Student: The target is an ester cyclase from Cyanophyceae: MSCTENCGIDALRVYHESFFDDFFAAFPDIQIEIVQQVAEGDRVVSYIISHGKHSGSFYGIAPTGRSISTSVIRIDRVQDGKIAEHWSVSDAAGLMQQLQS

The starting nanobody, with both chains numbered sequentially, is: EVQLVESGGGLVQAGGSLRLSCAASGRTDGLYAMGWFRQAPGKERTFVARILWRKGITYYADSVKGRFTISRDNAKNTVYLQMNSLKPEDTAIYYCAAVFLLDSGDLYQYWGQGTQVTVSS

This is the structural model for those sequences.
């Protein structure tokens, strides 16, 4: 996925605090762990796993008490100490399956 | 680039109190939440408390509700954990955690080095 969907600071700036407020209300114990990180030139690739327990309502799903694990791989291009471009892939389907089973 | 400095740990008798502090320094723009986790010997790290930075909304693990209070000082970029009615089961290394919301809409989490809390009977 290129920068066109998640461009850096200059092109597109999307800030959705309301989504993360809802996310943390559902998984207040979430831990975000960088499992692996590699860098070459001006690019950093991060493999991130987040862990938490479903203890609050999330998108209409009542708390299940289940432990969840969700992953993201991201690639950041850094320029002048800032993220200039960003690409990511996340496992949204896997998260929803964990909440339903 | 972000440093988290914890303080306030120590040895205390059961029923006693301690107050932990964690100051964030360096690049603190985008600070979204701060909180505390703890790790007892031979156990996995577990959640204690979290505070959302801008709105001040707090969350607690069931095991500490009513005994622990998380609070913040926005001017000092510092989170506090007031721990009352301490029990031997509260013995652990307490880690400060800070969550940043990047302009890309992604989250990053940083950890402090931890401070030991020991509660003796």
């Amino acid at each position: 996925m290129s920068c066109t969907e998640n461009c850096g600071i200059d092109a597109l700036r999307v800030y959705h605090e309301s989504f993360f407020d809802d996310f943390f209300a559902a998984f207040p114990d979430i831990q975000i762990e960088i499992v692996q990180q590699v860098a070459e030139g001006d690019r950093v690739v991060s493999y991130i796993i987040s862990h938490g327990k479903h203890s609050g309502s999330f998108y209409g799903i009542a708390p299940t008490g289940r432990s969840i694990s969700t992953s993201v791989i991201r690639i950041d291009r850094v320029q002048d100490g800032k993220i200039a471009e960003h690409w990511s892939v996340s496992d949204a389907a896997g998260l929803m399956q964990q909440l339903q089973s | 680039e972000v440093q988290l400095v914890e303080s306030g740990g120590g040895l205390v008798q059961a029923g006693g109190s301690l107050r932990l502090s964690c100051a964030a320094s360096g690049r603190t723009d985008g600070l979204y939440a701060m909180g505390w986790f703890r790790q007892a010997p031979g156990k996995e790290r577990t959640f204690v408390a979290r505070i959302l930075w801008r709105k001040g909304i707090t969350y607690y693990a069931d095991s500490v509700k009513g005994r622990f209070t998380i609070s913040r000082d926005n001017a000092k970029n510092t989170v506090y954990l007031q721990m009352n009615s301490l029990k031997p089961e509260d013995t652990a290394i307490y880690y400060c955690a800070a969550v940043f919301l990047l302009d890309s809409g992604d989250l990053y989490q940083y950890w402090g080095q931890g401070t030991q809390v020991t509660v003796s009977s």

Tutor: All structures and binding changes here are computed predictions, not laboratory measurements.

Student: With Tyr59Arg/Leu107Phe, how does the nanobody compare with the starting baseline?

Tutor: It is predicted to bind worse. In CDR2, Tyr59 covers the target's Phe24, Ala25 and Pro28, whereas arginine reaches only Pro28. In CDR3, phenylalanine keeps Leu107's contacts with the target's Phe20 and Ile32 but loses Phe24. Both replacements seem to fit this nonpolar patch less well.

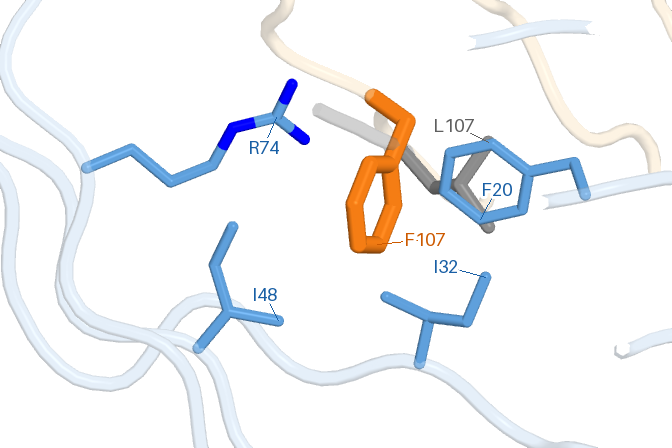
Leu107Phe near target Phe20, Ile32, Ile48 and Arg74, with the old binder overlaid on the new pose (old side chain gray, new orange, target residues blue). These views use one predicted model apiece and draw its polar contacts as dashes; some don't hold up in repeat predictions, and the text doesn't count them.

Student: How should Val99Leu/Leu107Phe rank?

Tutor: Below the baseline, by prediction. Val99 in CDR3 only grazes the target's Phe24, and leucine makes fuller contact. But Phe107 now touches only the target's Phe20. Both designs with this ring fall behind, suggesting that branched leucine fits better, though neither isolates it.

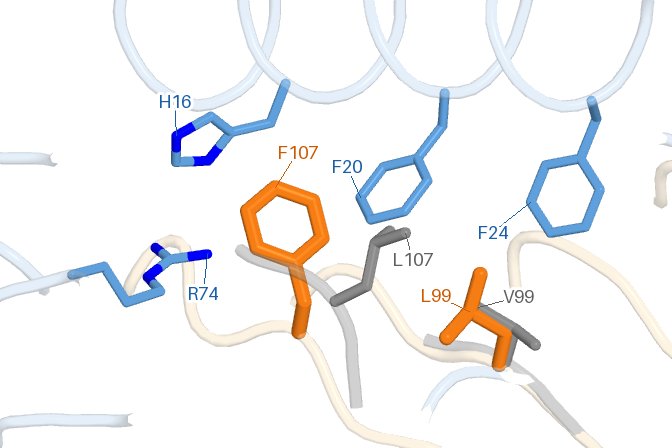
Val99Leu/Leu107Phe near target His16, Phe20, Phe24 and Arg74, with the old binder overlaid.

Student: How does Tyr32Ile/Ser104His look?

Tutor: Poor; predicted binding deteriorates. Tyr32 in CDR1 lies against the target's Glu17, Phe20 and Phe24, and hydrogen-bonds to Asp21 and the backbone of Phe20 and Asp21. Isoleucine has no hydroxyl and keeps only the phenylalanine contacts. In CDR3, His104 adds the target's Ile83 to serine's His86 contact, apparently too little to compensate.

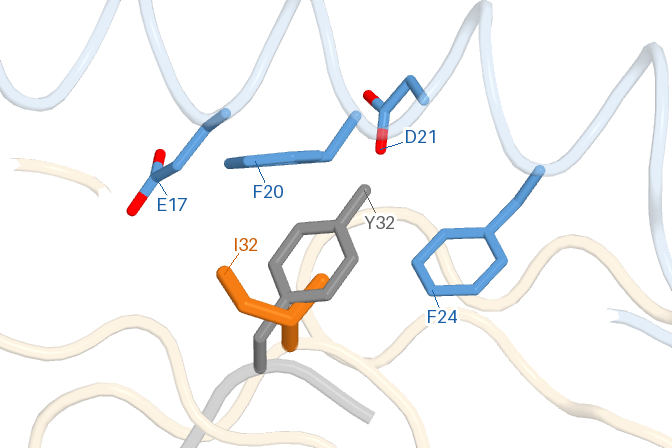
Tyr32Ile beside target Glu17, Phe20, Asp21 and Phe24.

Student: Is Gly30Ser/Leu101Tyr a gain or a loss?

Tutor: A predicted gain. Gly30 in CDR1 has no stable contact, while serine hydrogen-bonds to the target's Arg13. In CDR3, Tyr101 keeps leucine's contact with the target's Phe20 and also reaches Arg13, whose flat charged group suits an aromatic neighbor. Either could help, even though the binder's Asp103 loses its salt bridge to Arg13. Both carry forward as the baseline.

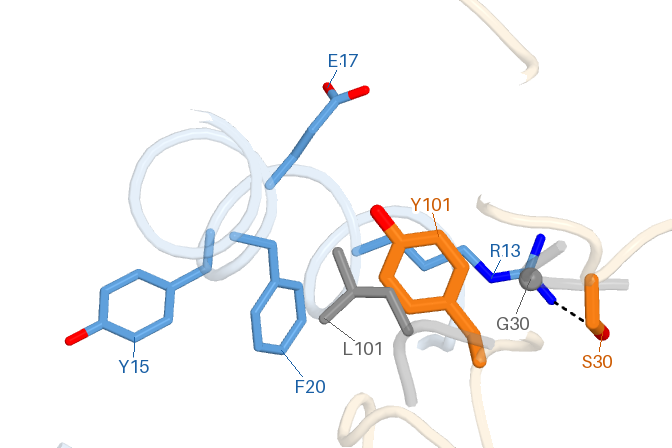
Gly30Ser/Leu101Tyr with target Arg13, Tyr15, Glu17 and Phe20.

Student: How does Arg50Ile/Arg54Tyr compare with that baseline?

Tutor: Its modelled binding is weaker. Both positions are in CDR2. Arg50 rests against the target's Phe24 and hydrogen-bonds to the backbone of Pro28 and Ile30, while isoleucine offers only nonpolar contact with Phe24 and Pro28. Tyr54 gives up a salt bridge to the target's Glu17 and finds no lasting partner. The lost polar bonds are the likely cost.

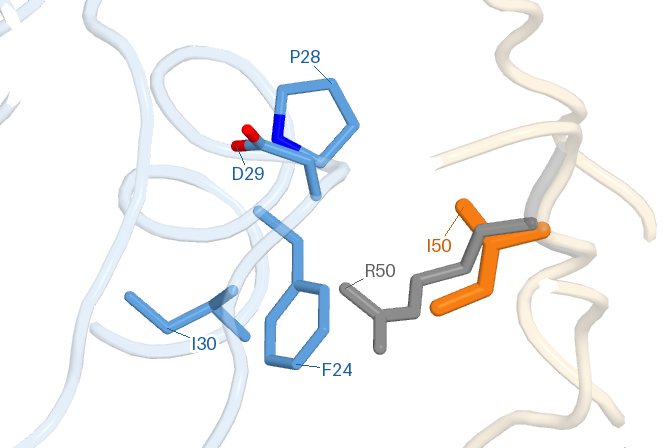
Arg50Ile beside target Phe24, Pro28, Asp29 and Ile30.

Student: Where does Tyr101Met/Ser104Leu rank?

Tutor: About level in the predictions, so the baseline stays. Flexible Met101 retains the target's Arg13 and Phe20, adds His16 and Glu17, and bonds to Arg13 through its backbone. Leu104 still touches the target's His86 but loses the hydrogen bond serine makes to Arg74 in this baseline. Gains and losses may cancel.

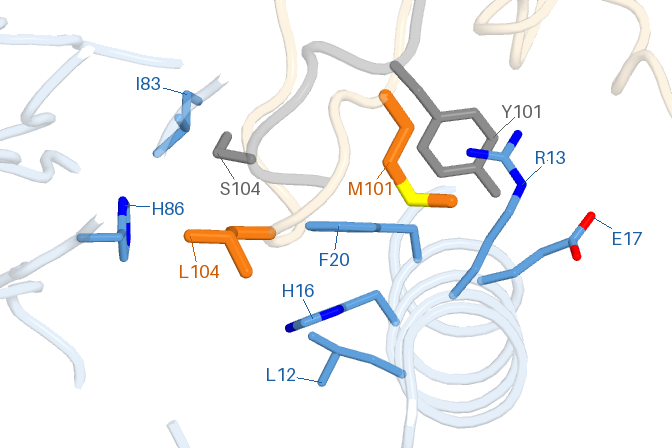
Tyr101Met/Ser104Leu among target Leu12, Arg13, His16, Glu17, Phe20, Ile83 and His86.

Student: What is the outlook for Leu52Val/Tyr101Arg?

Tutor: Very poor; predicted binding falls sharply. Leu52 in CDR2 just brushes the target's Asp21 and Phe24, and shorter valine loses touch. Arg101 gains a salt bridge to the target's Glu17, but gives up tyrosine's Phe20 contact and puts a positive charge beside Arg13. Repulsion and lost packing plausibly outweigh the bridge.

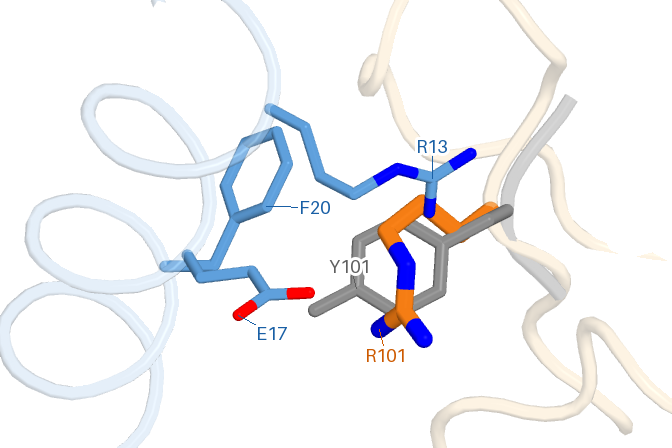
Tyr101Arg near target Arg13, Glu17 and Phe20.

Student: Does Leu52Tyr/Tyr108Phe gain or lose?

Tutor: It loses heavily in the predictions. Tyr52 replaces leucine's light touch with packing against the target's Phe24 and hydrogen bonds to the backbone of Asp21 and Ala25. In CDR3, Phe108 meets the target's Ile34 just as tyrosine does. These contacts do not explain the drop.

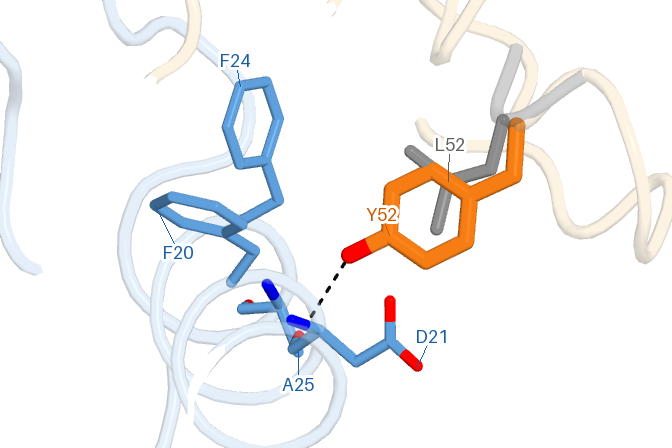
Leu52Tyr beside target Phe20, Asp21, Phe24 and Ala25.

Student: How does binding compare after Ser104Pro/Tyr108Ile?

Tutor: It is predicted to be far better. Pro104 keeps the target's His86 and trades serine's bond to Arg74 for a backbone hydrogen bond to His16. Nearby, the binder's Leu102 now lies against Arg74 and bonds to it through its backbone. Ile108 retains the target's Ile34, a natural nonpolar partner. Proline may hold CDR3 in a favorable shape, but the replacements share the credit, and both join the baseline.

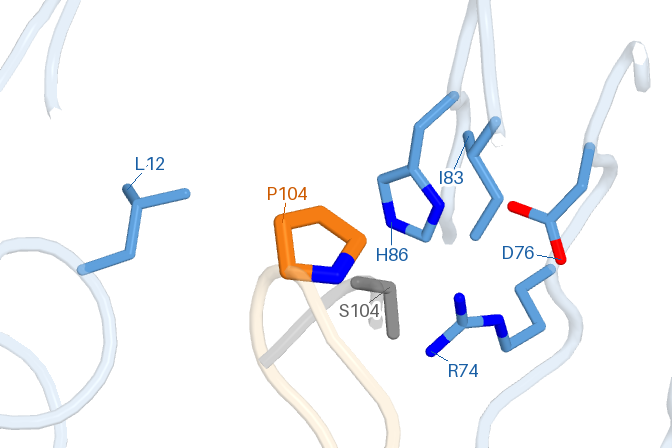
Ser104Pro near target Leu12, Arg74, Asp76, Ile83 and His86.

Student: How should Arg50Tyr/Tyr59Leu rank against this baseline?

Tutor: Lower, as computed. Tyr50 keeps the target's Phe24 but, like isoleucine earlier, lacks arginine's bonds to the backbone of Pro28 and Ile30. Leu59 holds the target's Phe24 and Pro28 but loses Ala25. That target loop seems to favor arginine's long reach and multiple hydrogen-bond donors.

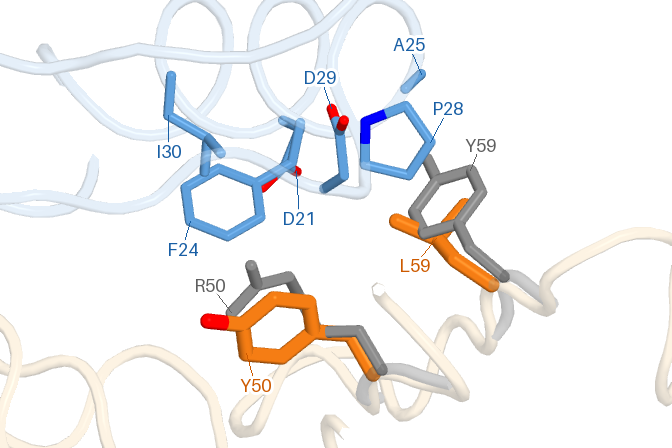
Arg50Tyr/Tyr59Leu with target Asp21, Phe24, Ala25, Pro28, Asp29 and Ile30.

Student: How does Leu52Phe/Asp106Tyr look?

Tutor: Very poor, with much weaker binding expected. Leu52 touches the target's Asp21 and Phe24 in this baseline, and phenylalanine keeps only Phe24. In CDR3, Tyr106 leans against the target's Ile48 and Arg74 but cannot replace aspartate's salt bridge to Arg74. The binder's Arg54 also loses its bridge to Glu17, so lost charge pairing may contribute.

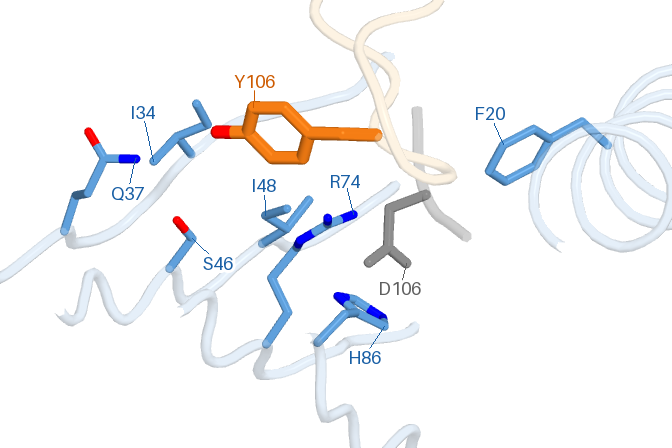
Asp106Tyr among target Phe20, Ile34, Gln37, Ser46, Ile48, Arg74 and His86.

Student: Is Lys55Arg/Leu107Gly a gain or a loss?

Tutor: A large predicted loss. In CDR2, Arg55 preserves lysine's salt bridge to the target's Asp21. Glycine, with no side chain, abandons the target's Phe20, Phe24 and Ile32 and only grazes Ile34. Leaving that hydrophobic patch uncovered is the likelier cause.

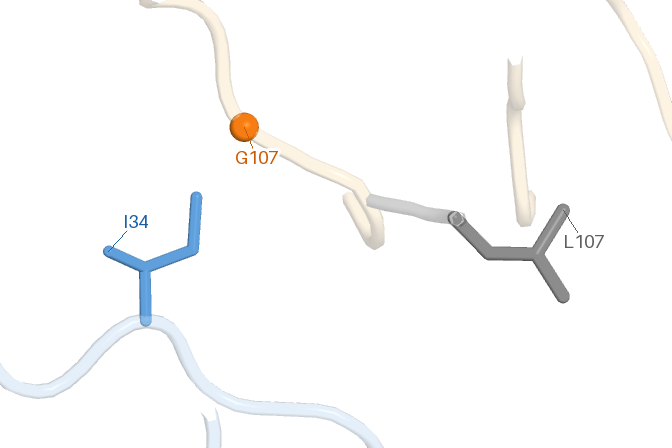
Leu107Gly near target Ile34, with the old binder overlaid on the new pose.

Student: How does Ser30Arg/Tyr101Met compare?

Tutor: It is expected to bind worse. Ser30 now only brushes the target's Arg13, and arginine presses a like charge against it. Met101 keeps the target's Phe20 but loses Arg13, as does the backbone of the binder's Asp29. Since methionine appears in an earlier level design, repulsion is a reasonable suspect, though the backgrounds differ.

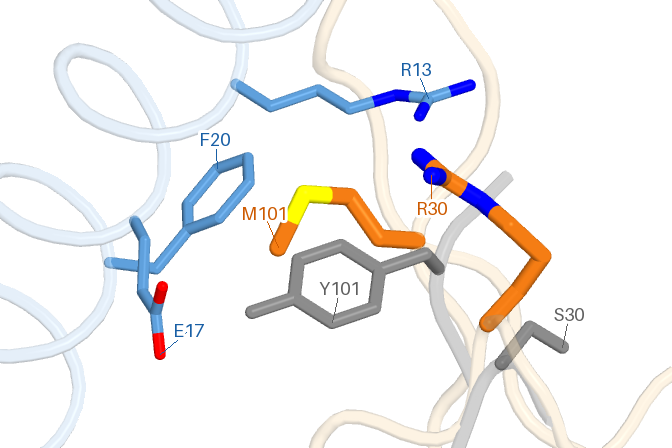
Ser30Arg/Tyr101Met beside target Arg13, Glu17 and Phe20.

Student: Where does Tyr101Leu/Leu107Val rank?

Tutor: Far below the baseline in predicted binding. Leu101 keeps the target's Phe20 but exchanges Arg13 for Glu17. Val107 retains the target's Phe20 and Ile32 but falls short of Phe24, which the binder's Leu52 also loses. Two smaller side chains probably cover this helix less well.

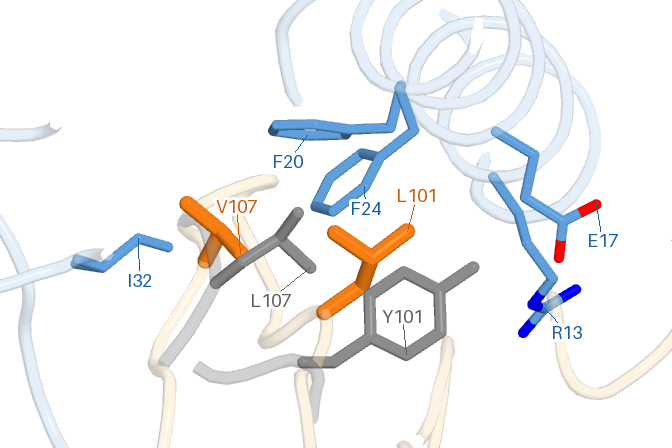
Tyr101Leu/Leu107Val with target Arg13, Glu17, Phe20, Phe24 and Ile32.

Student: What is the outlook for Tyr59Met/Pro104Gln?

Tutor: Very poor; modelled binding drops steeply. Met59 keeps the target's Phe24 and Pro28 but misses Ala25. Gln104 still touches the target's His86, but the backbone bond to His16 disappears, along with that from the binder's Leu102 to Arg74. This fits the idea that proline shapes the loop.

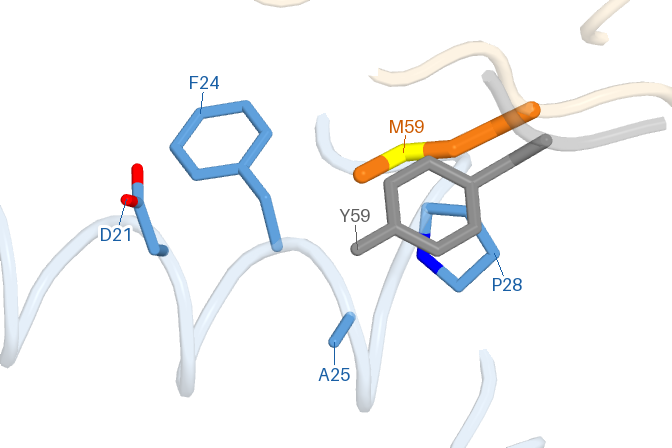
Tyr59Met beside target Asp21, Phe24, Ala25 and Pro28.

Student: Does Asp29Gly/Pro104Val gain or lose?

Tutor: It loses greatly, by prediction. In the binder's CDR1, Gly29 lacks aspartate's backbone bond to the target's Arg13. Val104 keeps the bond to the target's His16 and exchanges His86 for packing with Ile9, Leu12 and His16. However, the binder's Leu102 and Asp103 lose their backbone bonds to Arg74, and Asp103 shifts its salt bridge from Arg13 to Arg74. Added packing apparently cannot offset these changes.

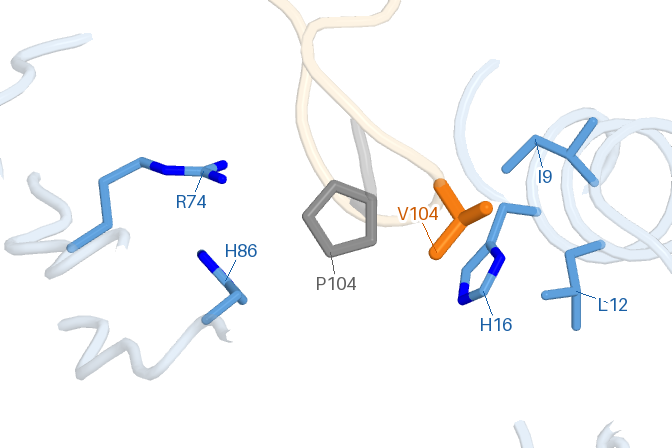
Pro104Val among target Ile9, Leu12, His16, Arg74 and His86.

Student: How does Leu52Ile/Pro104Glu compare?

Tutor: Predicted binding is weaker. Ile52 holds the target's Phe24 but loses Asp21. Glu104 keeps the backbone bond to the target's His16 but leaves His86, and the binder's Leu102 again loses its bond to Arg74. Keeping the His16 bond therefore seems insufficient.

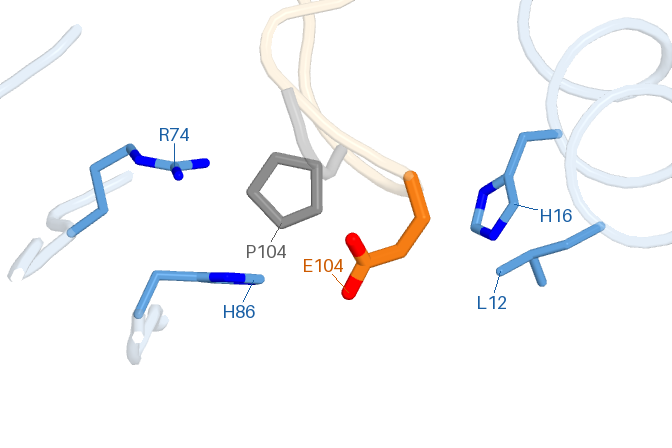
Pro104Glu near target Leu12, His16, Arg74 and His86.

Student: How should Tyr32Leu/Pro104Leu rank?

Tutor: Far below the baseline, as modelled. Leu32 touches only the target's Phe20, surrendering Phe24 and all of tyrosine's hydrogen bonds. Leu104 keeps the target's His86 without the His16 bond, and the binder's Leu102 loses its Arg74 bond. Both sites plausibly contribute.

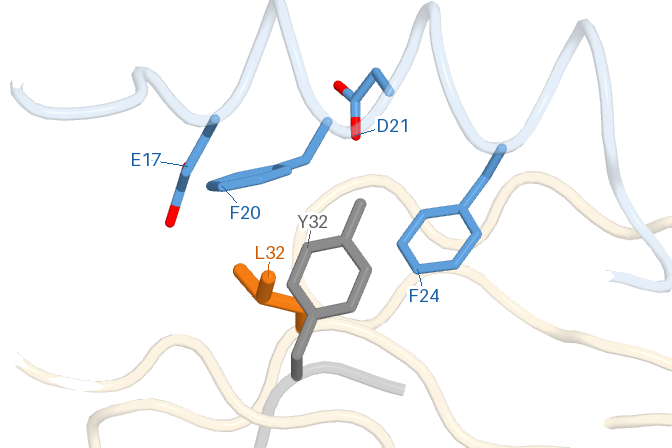
Tyr32Leu beside target Glu17, Phe20, Asp21 and Phe24.

Student: Which design is best overall?

Tutor: The one carrying Gly30Ser/Leu101Tyr/Ser104Pro/Tyr108Ile, predicted to bind far better than the start, with a confidently modelled interface: EVQLVESGGGLVQAGGSLRLSCAASGRTDSLYAMGWFRQAPGKERTFVARILWRKGITYYADSVKGRFTISRDNAKNTVYLQMNSLKPEDTAIYYCAAVFYLDPGDLIQYWGQGTQVTVSS

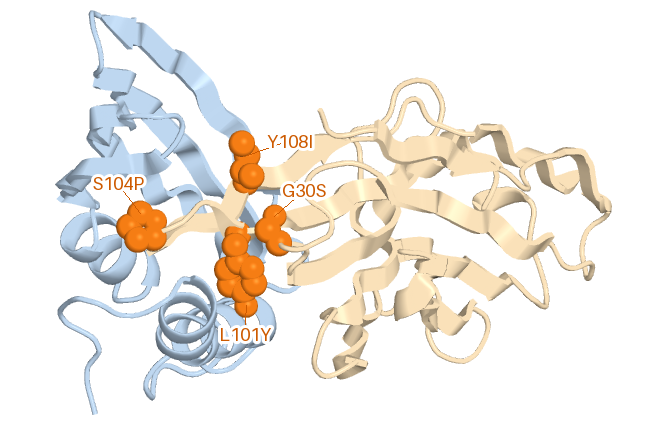
The whole final complex, target pale blue and binder pale orange, with side chains that differ from the start as orange spheres.

Student: What does this target want from a binder?

Tutor: Paired replacements leave individual roles uncertain, but the predictions favor a covered hydrophobic center with matched polar partners around it. The target's Phe20, Phe24 and Ile32 suit leucine at binder position 107. Tyrosines at 32, 59 and 101 spread along the helix, with Tyr32 adding hydrogen bonds, while Leu52 sits against Phe24 and Ile108 meets the target's Ile34.

Around that center, they favor the binder's Arg50 for the target's loop backbone, positive side chains at 54 and 55 for Glu17 and Asp21, and aspartate at 106 for Arg74. Small, polar serine suits position 30, and proline at 104 accompanies CDR3 backbone bonds to the target's His16 and Arg74.

They disfavor positive charge at 30 or 101 beside the target's Arg13, larger or smaller side chains at 107, replacing Leu52 or Pro104, and trading hydrogen bonds or salt bridges for nonpolar contact alone.